The target is a DUF1508 domain-containing protein from Alphaproteobacteria.

Target sequence: MKHRDIEYTLVQGVGRHIWKWSVVLDGSPSATGQTMTKAEAVSEAERAIDRALALKKIRLVSPKAEGSGKGTS

Starting nanobody, numbered sequentially along the chain: QVQLQESGGGLVQTGGSLRLSCKASGRTGGIHKEAWSRQAPGKQREFVASINLINGKTYYSGSVKGRFTVSRDNAKETVYLQMNDLKPEDSAVYYCAALTGSVLNLFSADSVYWGRGTQVTVSS

Computed backbone of the complex, before any changes:
């Protein structure tokens, strides 16, 4: 499933009482959760994606510059 | 080993209000979400509301949104369901549930604890 071009996974848990969701960012899981319904899981996953994208946008403003020619013994 | 104790059920008139409580005891440190479900006679249990205990976010079924409010008192380890503008179709046994455990493996067994339920009856 996708929200704002970000993939997320939903599965109904063993025993069918809960739903599990997982959001993958940058090739690895970045957020997960459990809910009582599929609809709640979708809502939580979408909120997690929105939060992650907002944090990523803030971090793009100040990457640490890498020094060239480092050397230390 | 989580025990859930529901209270606050009873008989109330249409349009009235009722507040349910769910007190958790036992190994409660692993609870990350609590939820309310309900079951009317001859119907399947249905979701009502939940609260995420980590971030405080709440979620409601469409049938109760705007009328019911779920909240938590962290000091008392108690979750509440405030039910306003009650209707006869809200009559049911209300169950509290606590979700524990990790979701690291999507196929692992679920950890859900249920209370024994409290009856809510809304008369016309």
């Amino acid at each position: 499933m996708k929200h704002r071009d970000i993939e997320y996974t939903l599965v109904q848990g063993v025993g069918r009482h809960i739903w599990k969701w997982s959001v993958v960012l940058d090739g690895s899981p970045s957020a997960t959760g459990q809910t009582m319904t599929k609809a709640e899981a979708v809502s939580e996953a979408e909120r997690a994606i929105d939060r992650a994208l907002a944090l990523k946008k803030i971090r793009l403003v100040s990457p640490k510059a890498e020094g060239s020619g480092k050397g230390t013994s | 080993q989580v025990q859930l104790q529901e209270s606050g059920g009873g008989l109330v008139q249409t349009g009235g209000s009722l507040r349910l409580s769910c007190k958790a005891s036992g190994r409660t440190g692993g609870i990350h979400k609590e939820a309310w479900s309900r079951q009317a006679p001859g119907k399947q249990r249905e979701f009502v509301a939940s609260i995420n205990l980590i971030n405080g976010k709440t979620y409601y079924s469409g049938s109760v949104k705007g009328r019911f409010t779920v909240s938590r008192d962290n000091a008392k380890e108690t979750v509440y369901l405030q039910m306003n503008d009650l209707k006869p179709e809200d009559s049911a046994v209300y169950y509290c549930a606590a979700l524990t455990g990790s979701v690291l493996n999507l196929f692992s067994a679920d950890s859900v604890y249920w209370g024994r339920g409290t009856q809510v009856t809304v008369s016309s």

All structures and binding effects here are computed estimates that experiments would have to confirm.

## Step 1: Three loops

What do K33R in CDR1, K57P in CDR2 and S102V in CDR3 do together? They rank better and are carried forward. R33 keeps the lysine's salt bridges to target E40 and E44 and adds packing against E44. P57 rests on target R47, which K57 only grazed, and removing a positive charge there may help. V102 makes no lasting contact. Binder N52 and Y59 gain hydrogen bonds to target E44, while binder S108 loses one to target K20. No single substitution can be credited.

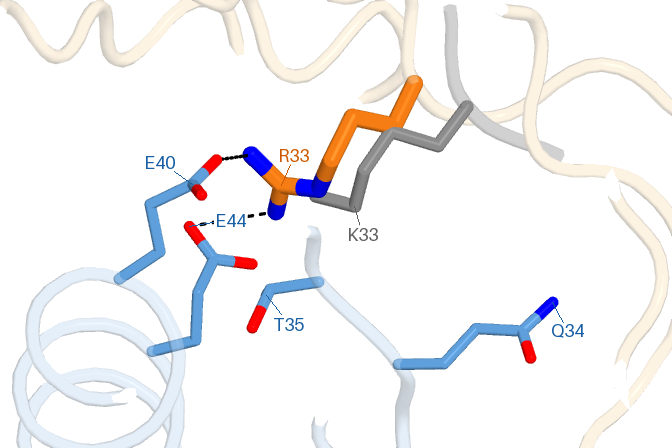
K33R beside target Q34, T35, E40 and E44, with the old side chain gray, the new one orange and target residues blue. Only one of the repeated predictions is pictured each time, with dashes for its possible hydrogen bonds; a bond that most other predictions lack is treated as absent in the text.

## Step 2: Position 100

How does T100P in CDR3 fare? It is a predicted gain and joins the best design so far. Both residues form a backbone hydrogen bond to target Q34, and binder H32 loses its contacts with Q34. The contacts do not explain the gain, though proline may stiffen the loop in a useful shape.

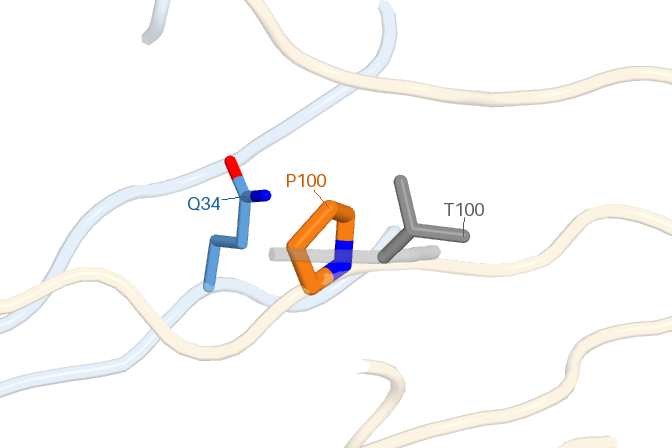
T100P beside target Q34.

## Step 3: Position 59

What follows from Y59H in CDR2? It ranks far worse and is dropped. Y59 lies against E40, S43 and E44 on the target helix, hydrogen bonding to S43 and E44. With histidine, no reliable complex is predicted, perhaps because the shorter side chain cannot reproduce that fit.

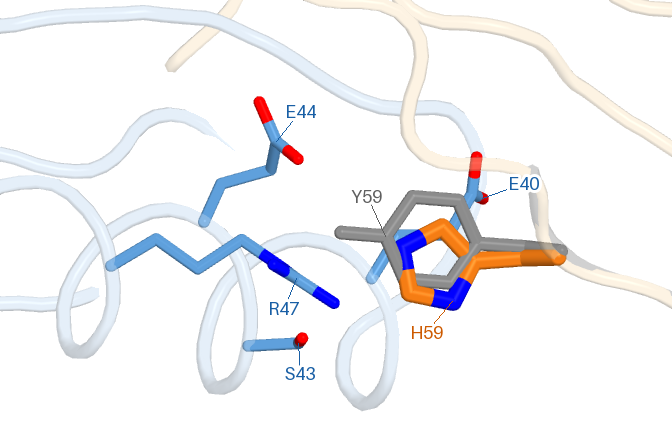
Y59H laid onto the earlier pose, with target E40, S43, E44 and R47.

## Step 4: Position 104

Does L104P in CDR3 matter? The ranking is about the same, so L104 stays. Neither residue touches the target consistently, which probably leaves little to gain or lose.

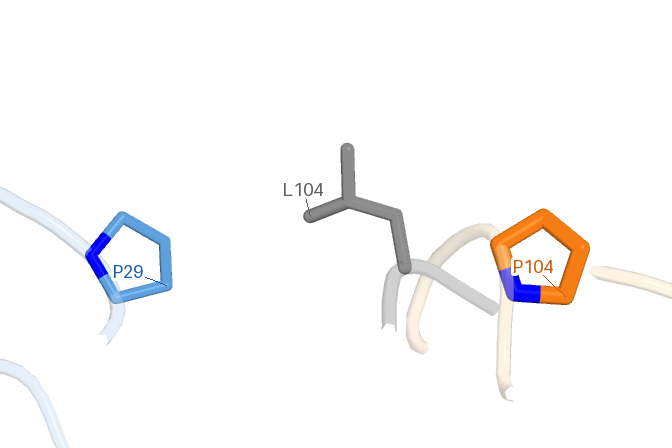
L104P near target P29.

## Step 5: Positions 33, 99 and 102

What about R33S, L99T and V102G? The trio is a large predicted loss and is discarded. It removes R33's salt bridges to target E40 and E44 and shortens L99, which covers target Q34, T35 and M36. V102 has no stable contact to lose. No trustworthy binding arrangement emerges, and this step cannot divide the blame.

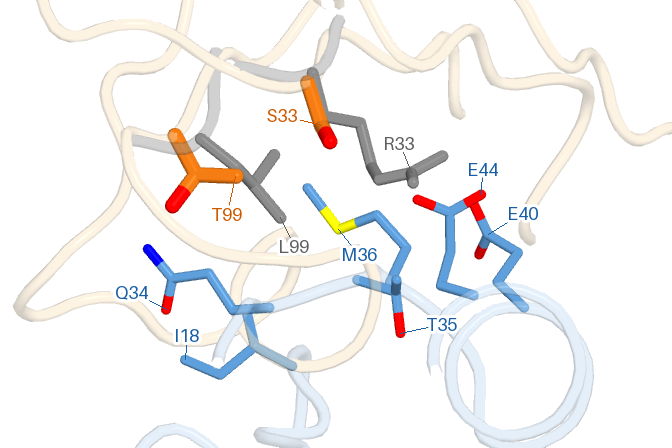
R33S and L99T laid onto the earlier pose, with target Q34, T35, M36, E40 and E44.

## Step 6: Position 57

What does P57Y in CDR2 change? It is predicted to be roughly neutral and is not kept. Tyrosine rests against target R47 as proline does, so the larger ring seems to add little.

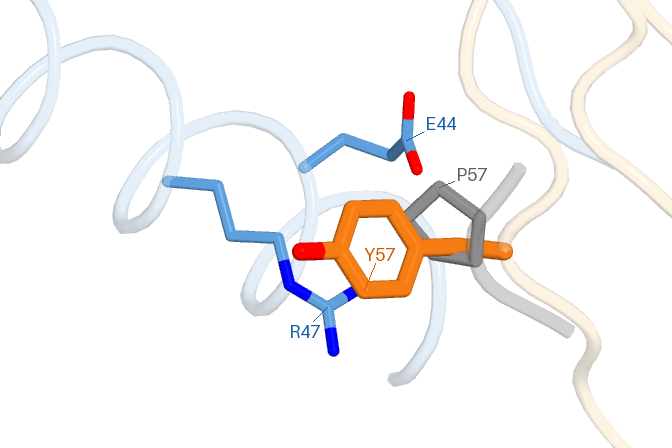
P57Y beside target E44 and R47.

## Step 7: Position 112

How does V112I in CDR3 compare? It ranks about level, and valine remains. Isoleucine keeps the packing on target I18 and also reaches target H17, but the extra contact brings no clear predicted benefit.

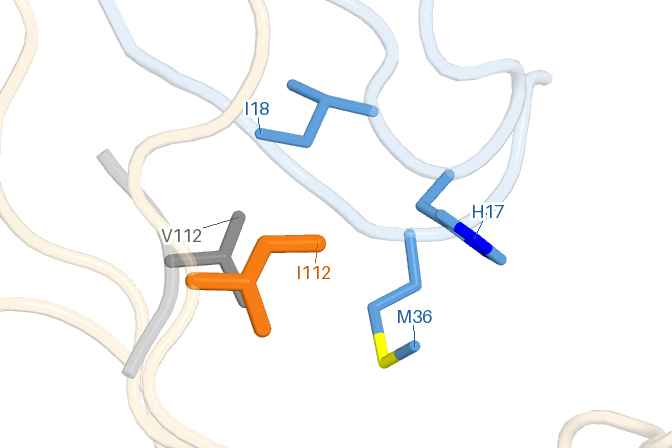
V112I beside target H17, I18 and M36.

## Step 8: Position 99

What is the effect of L99F in CDR3? The variant is far less likely to bind, by the model, and is set aside. Leucine fits against target Q34, T35 and M36. Phenylalanine is also hydrophobic, yet gives no dependable placement on the target, and the contacts do not reveal why.

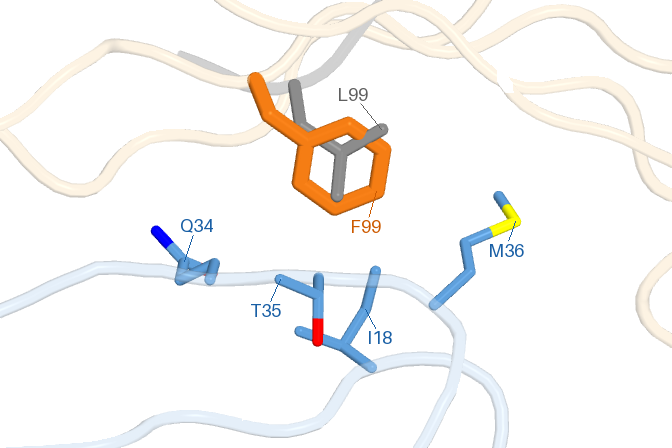
L99F beside target I18, Q34, T35 and M36.

## Step 9: Position 111

Where does S111L in CDR3 lead? It is expected to hurt, so serine stays. The backbone of S111 hydrogen bonds to target Q34, whereas L111 only brushes that residue. A bulkier side chain may shift the backbone out of position.

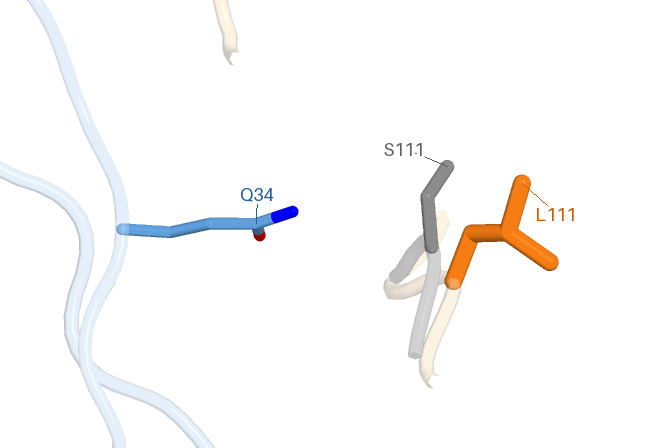
S111L beside target Q34.

## Step 10: Position 33

What does R33S do alone? It ranks far worse and is rejected. R33 pairs with target E40 and E44, packs on T35 and hydrogen bonds to the backbone of Q34. Serine has neither the reach nor the charge, and no reliable complex is found. This substitution would be enough to account for the loss in step 5.

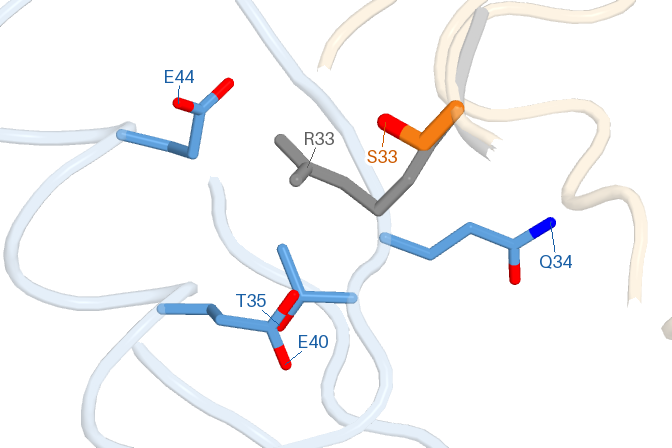
R33S laid onto the earlier pose, with target Q34, T35, E40 and E44.

## Step 11: Positions 110 to 112

How do D110Y, S111H and V112L in CDR3 fare together? They are a predicted loss, and none is kept. Y110 still packs on target G13 and I18, but lacks aspartate's salt bridge to K20 and its hydrogen bonds to the backbone of V14 and G15. H111 loses the backbone bond to target Q34, while L112 keeps the packing on I18. The missing polar contacts are plausible causes, though their effects cannot be separated.

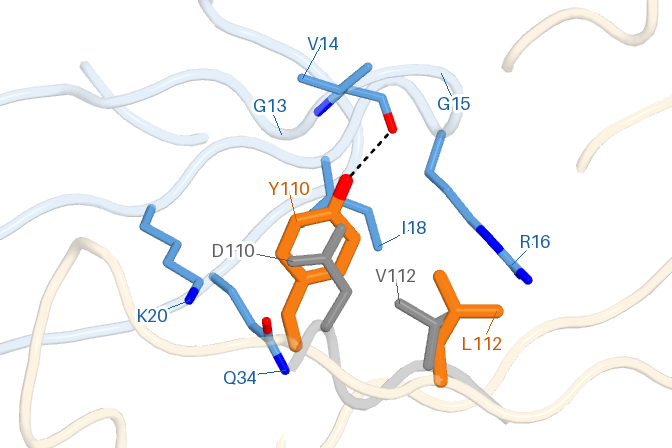
D110Y and V112L with target G13, V14, G15, I18 and K20.

## Step 12: Positions 59, 97 and 100

What comes of Y59R, A97V and P100T? The set ranks far worse and is abandoned, with no credible complex predicted. It replaces the tyrosine on the target helix, enlarges a residue that only skims target M36, and undoes step 2. Losing Y59 is a likely contributor, given step 3, but is not isolated here.

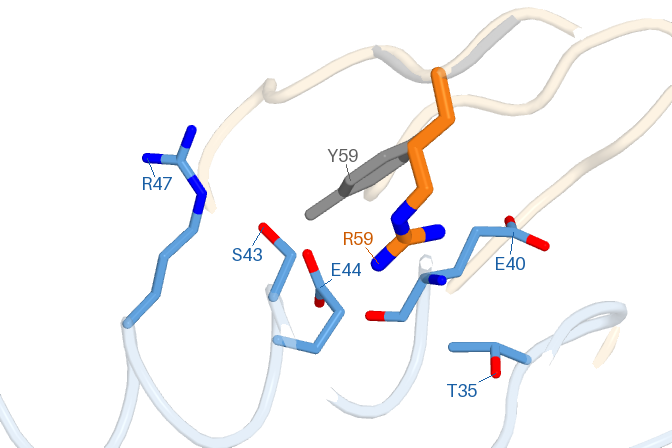
Y59R laid onto the earlier pose, with target E40, S43, E44 and R47.

## Step 13: Position 33 again

How does R33A perform? It is expected to hurt greatly, and arginine stays. Alanine cannot form salt bridges to target E40 and E44, and the model finds no convincing arrangement. As with serine, this suggests that the acidic patch needs a long, positive partner.

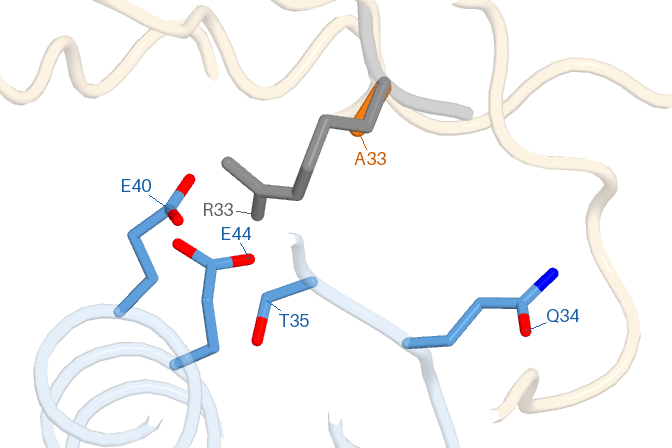
R33A laid onto the earlier pose, with target Q34, T35, E40 and E44.

## Step 14: Positions 57, 99 and 105

What happens with P57R, L99Y and N105G? The ranking barely moves, and they are not adopted. R57 packs on target R47 but brings like charges together. Y99 keeps leucine's packing and adds a hydrogen bond to the backbone of target H17. Position 105 remains marginal, and binder R33 loses its bond to target Q34. Gains and losses may cancel. Since tyrosine is tolerated in this combination, size alone seems not to explain the L99F result.

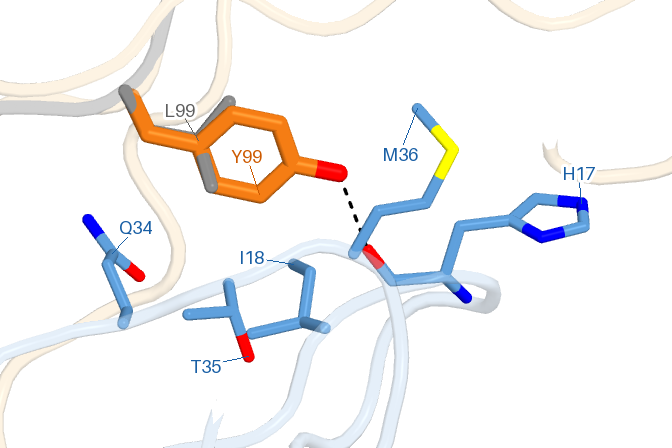
L99Y with target H17, I18, Q34, T35 and M36.

## Step 15: Position 108

Does S108R in CDR3 make a difference? The predicted effect is negligible, and serine is retained. The backbone hydrogen bond to target K20 disappears, as does binder D110's packing on target I18, and arginine finds no regular partner. These contacts appear dispensable here.

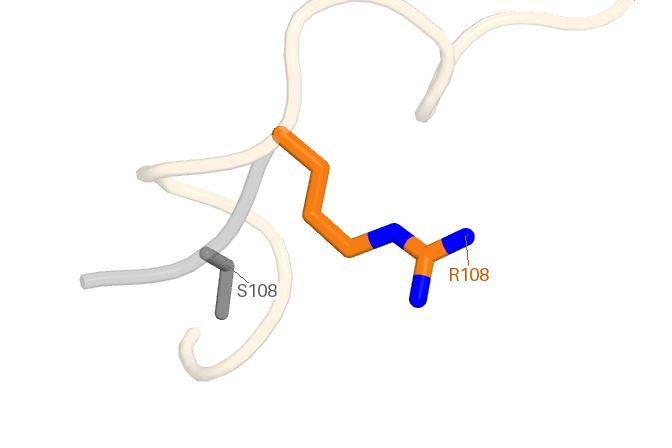
S108R, with the old binder laid onto the new pose and no target residue close enough to draw.

## Step 16: Position 59 again

What does Y59N do? It is a large predicted loss and is dropped. Asparagine still touches target E40 but loses the packing and hydrogen bonds at S43 and E44. Binder R33 and P57 also lose packing on target E44 and R47, suggesting that tyrosine helps seat its neighbors on the helix.

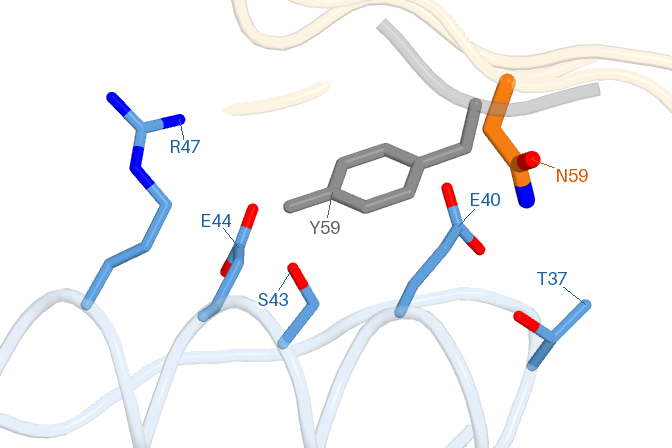
Y59N with target E40, S43, E44 and R47.

## Step 17: Position 110

How does D110L fare? It ranks far worse, so aspartate stays. Leucine can neither pair with target K20 nor accept hydrogen bonds from the backbone of V14 and G15, and no reliable complex results. Together with step 11, this suggests that packing cannot replace the carboxylate.

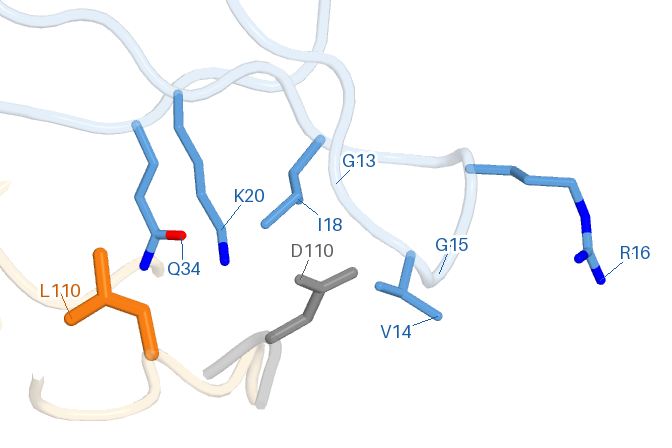
D110L laid onto the earlier pose, with target G13, V14, G15, I18 and K20.

## Step 18: Position 103

What is the effect of V103G in CDR3? It is expected to help and is kept. The backbone hydrogen bond from position 103 to target T32 fades to slight contact, but neighboring binder V102 now packs on target G33 and makes its own backbone bond to T32. Glycine's flexibility may let the loop settle differently along this strand.

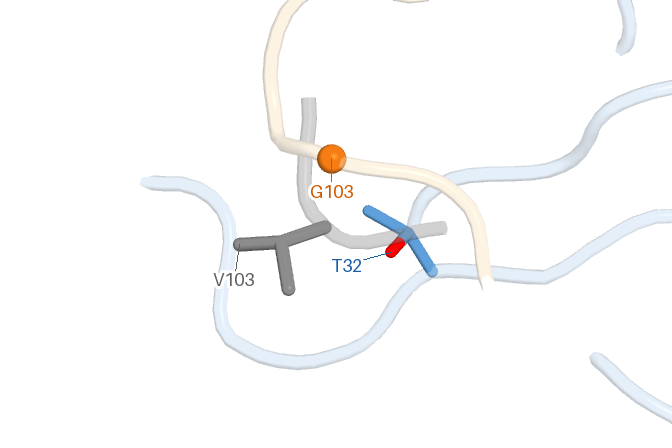
V103G beside target T32.

## What this target wants

The best design overall carries K33R, K57P, T100P, S102V and V103G. It ranks far better than the start, and its predicted interface is moderately confident.

Final sequence: QVQLQESGGGLVQTGGSLRLSCKASGRTGGIHREAWSRQAPGKQREFVASINLINGPTYYSGSVKGRFTVSRDNAKETVYLQMNDLKPEDSAVYYCAALPGVGLNLFSADSVYWGRGTQVTVSS

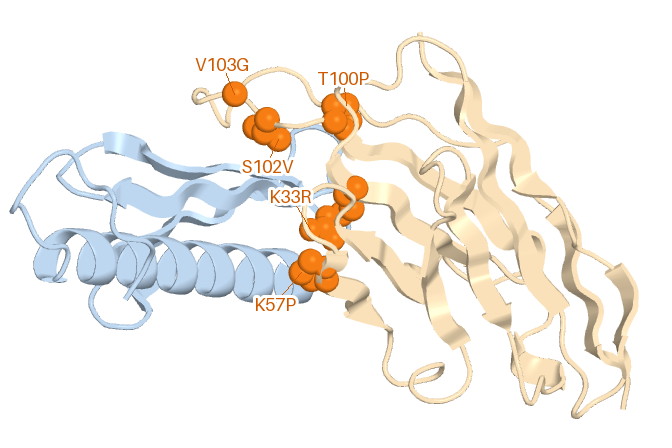
The final complex, with the target pale blue, the binder pale orange and side chains that differ from the start as orange spheres.

At the target helix, the predictions favor a long, positive side chain at binder position 33, paired with E40 and E44, and tyrosine at 59 to pack and hydrogen bond alongside it. Along the target strand and the adjoining M36, they favor leucine at 99, proline at 100, glycine at 103 and a small serine at 111, whose backbone bonds to Q34. At target K20 and the V14 and G15 backbone, they favor aspartate at 110.

Binder positions 57, 104, 108 and 112 appear more tolerant, at least of the substitutions tried. The predictions argue against small, uncharged residues at 33, replacing Y59, phenylalanine at 99, bulk at 111, and trading the charge at 110 for hydrophobic packing.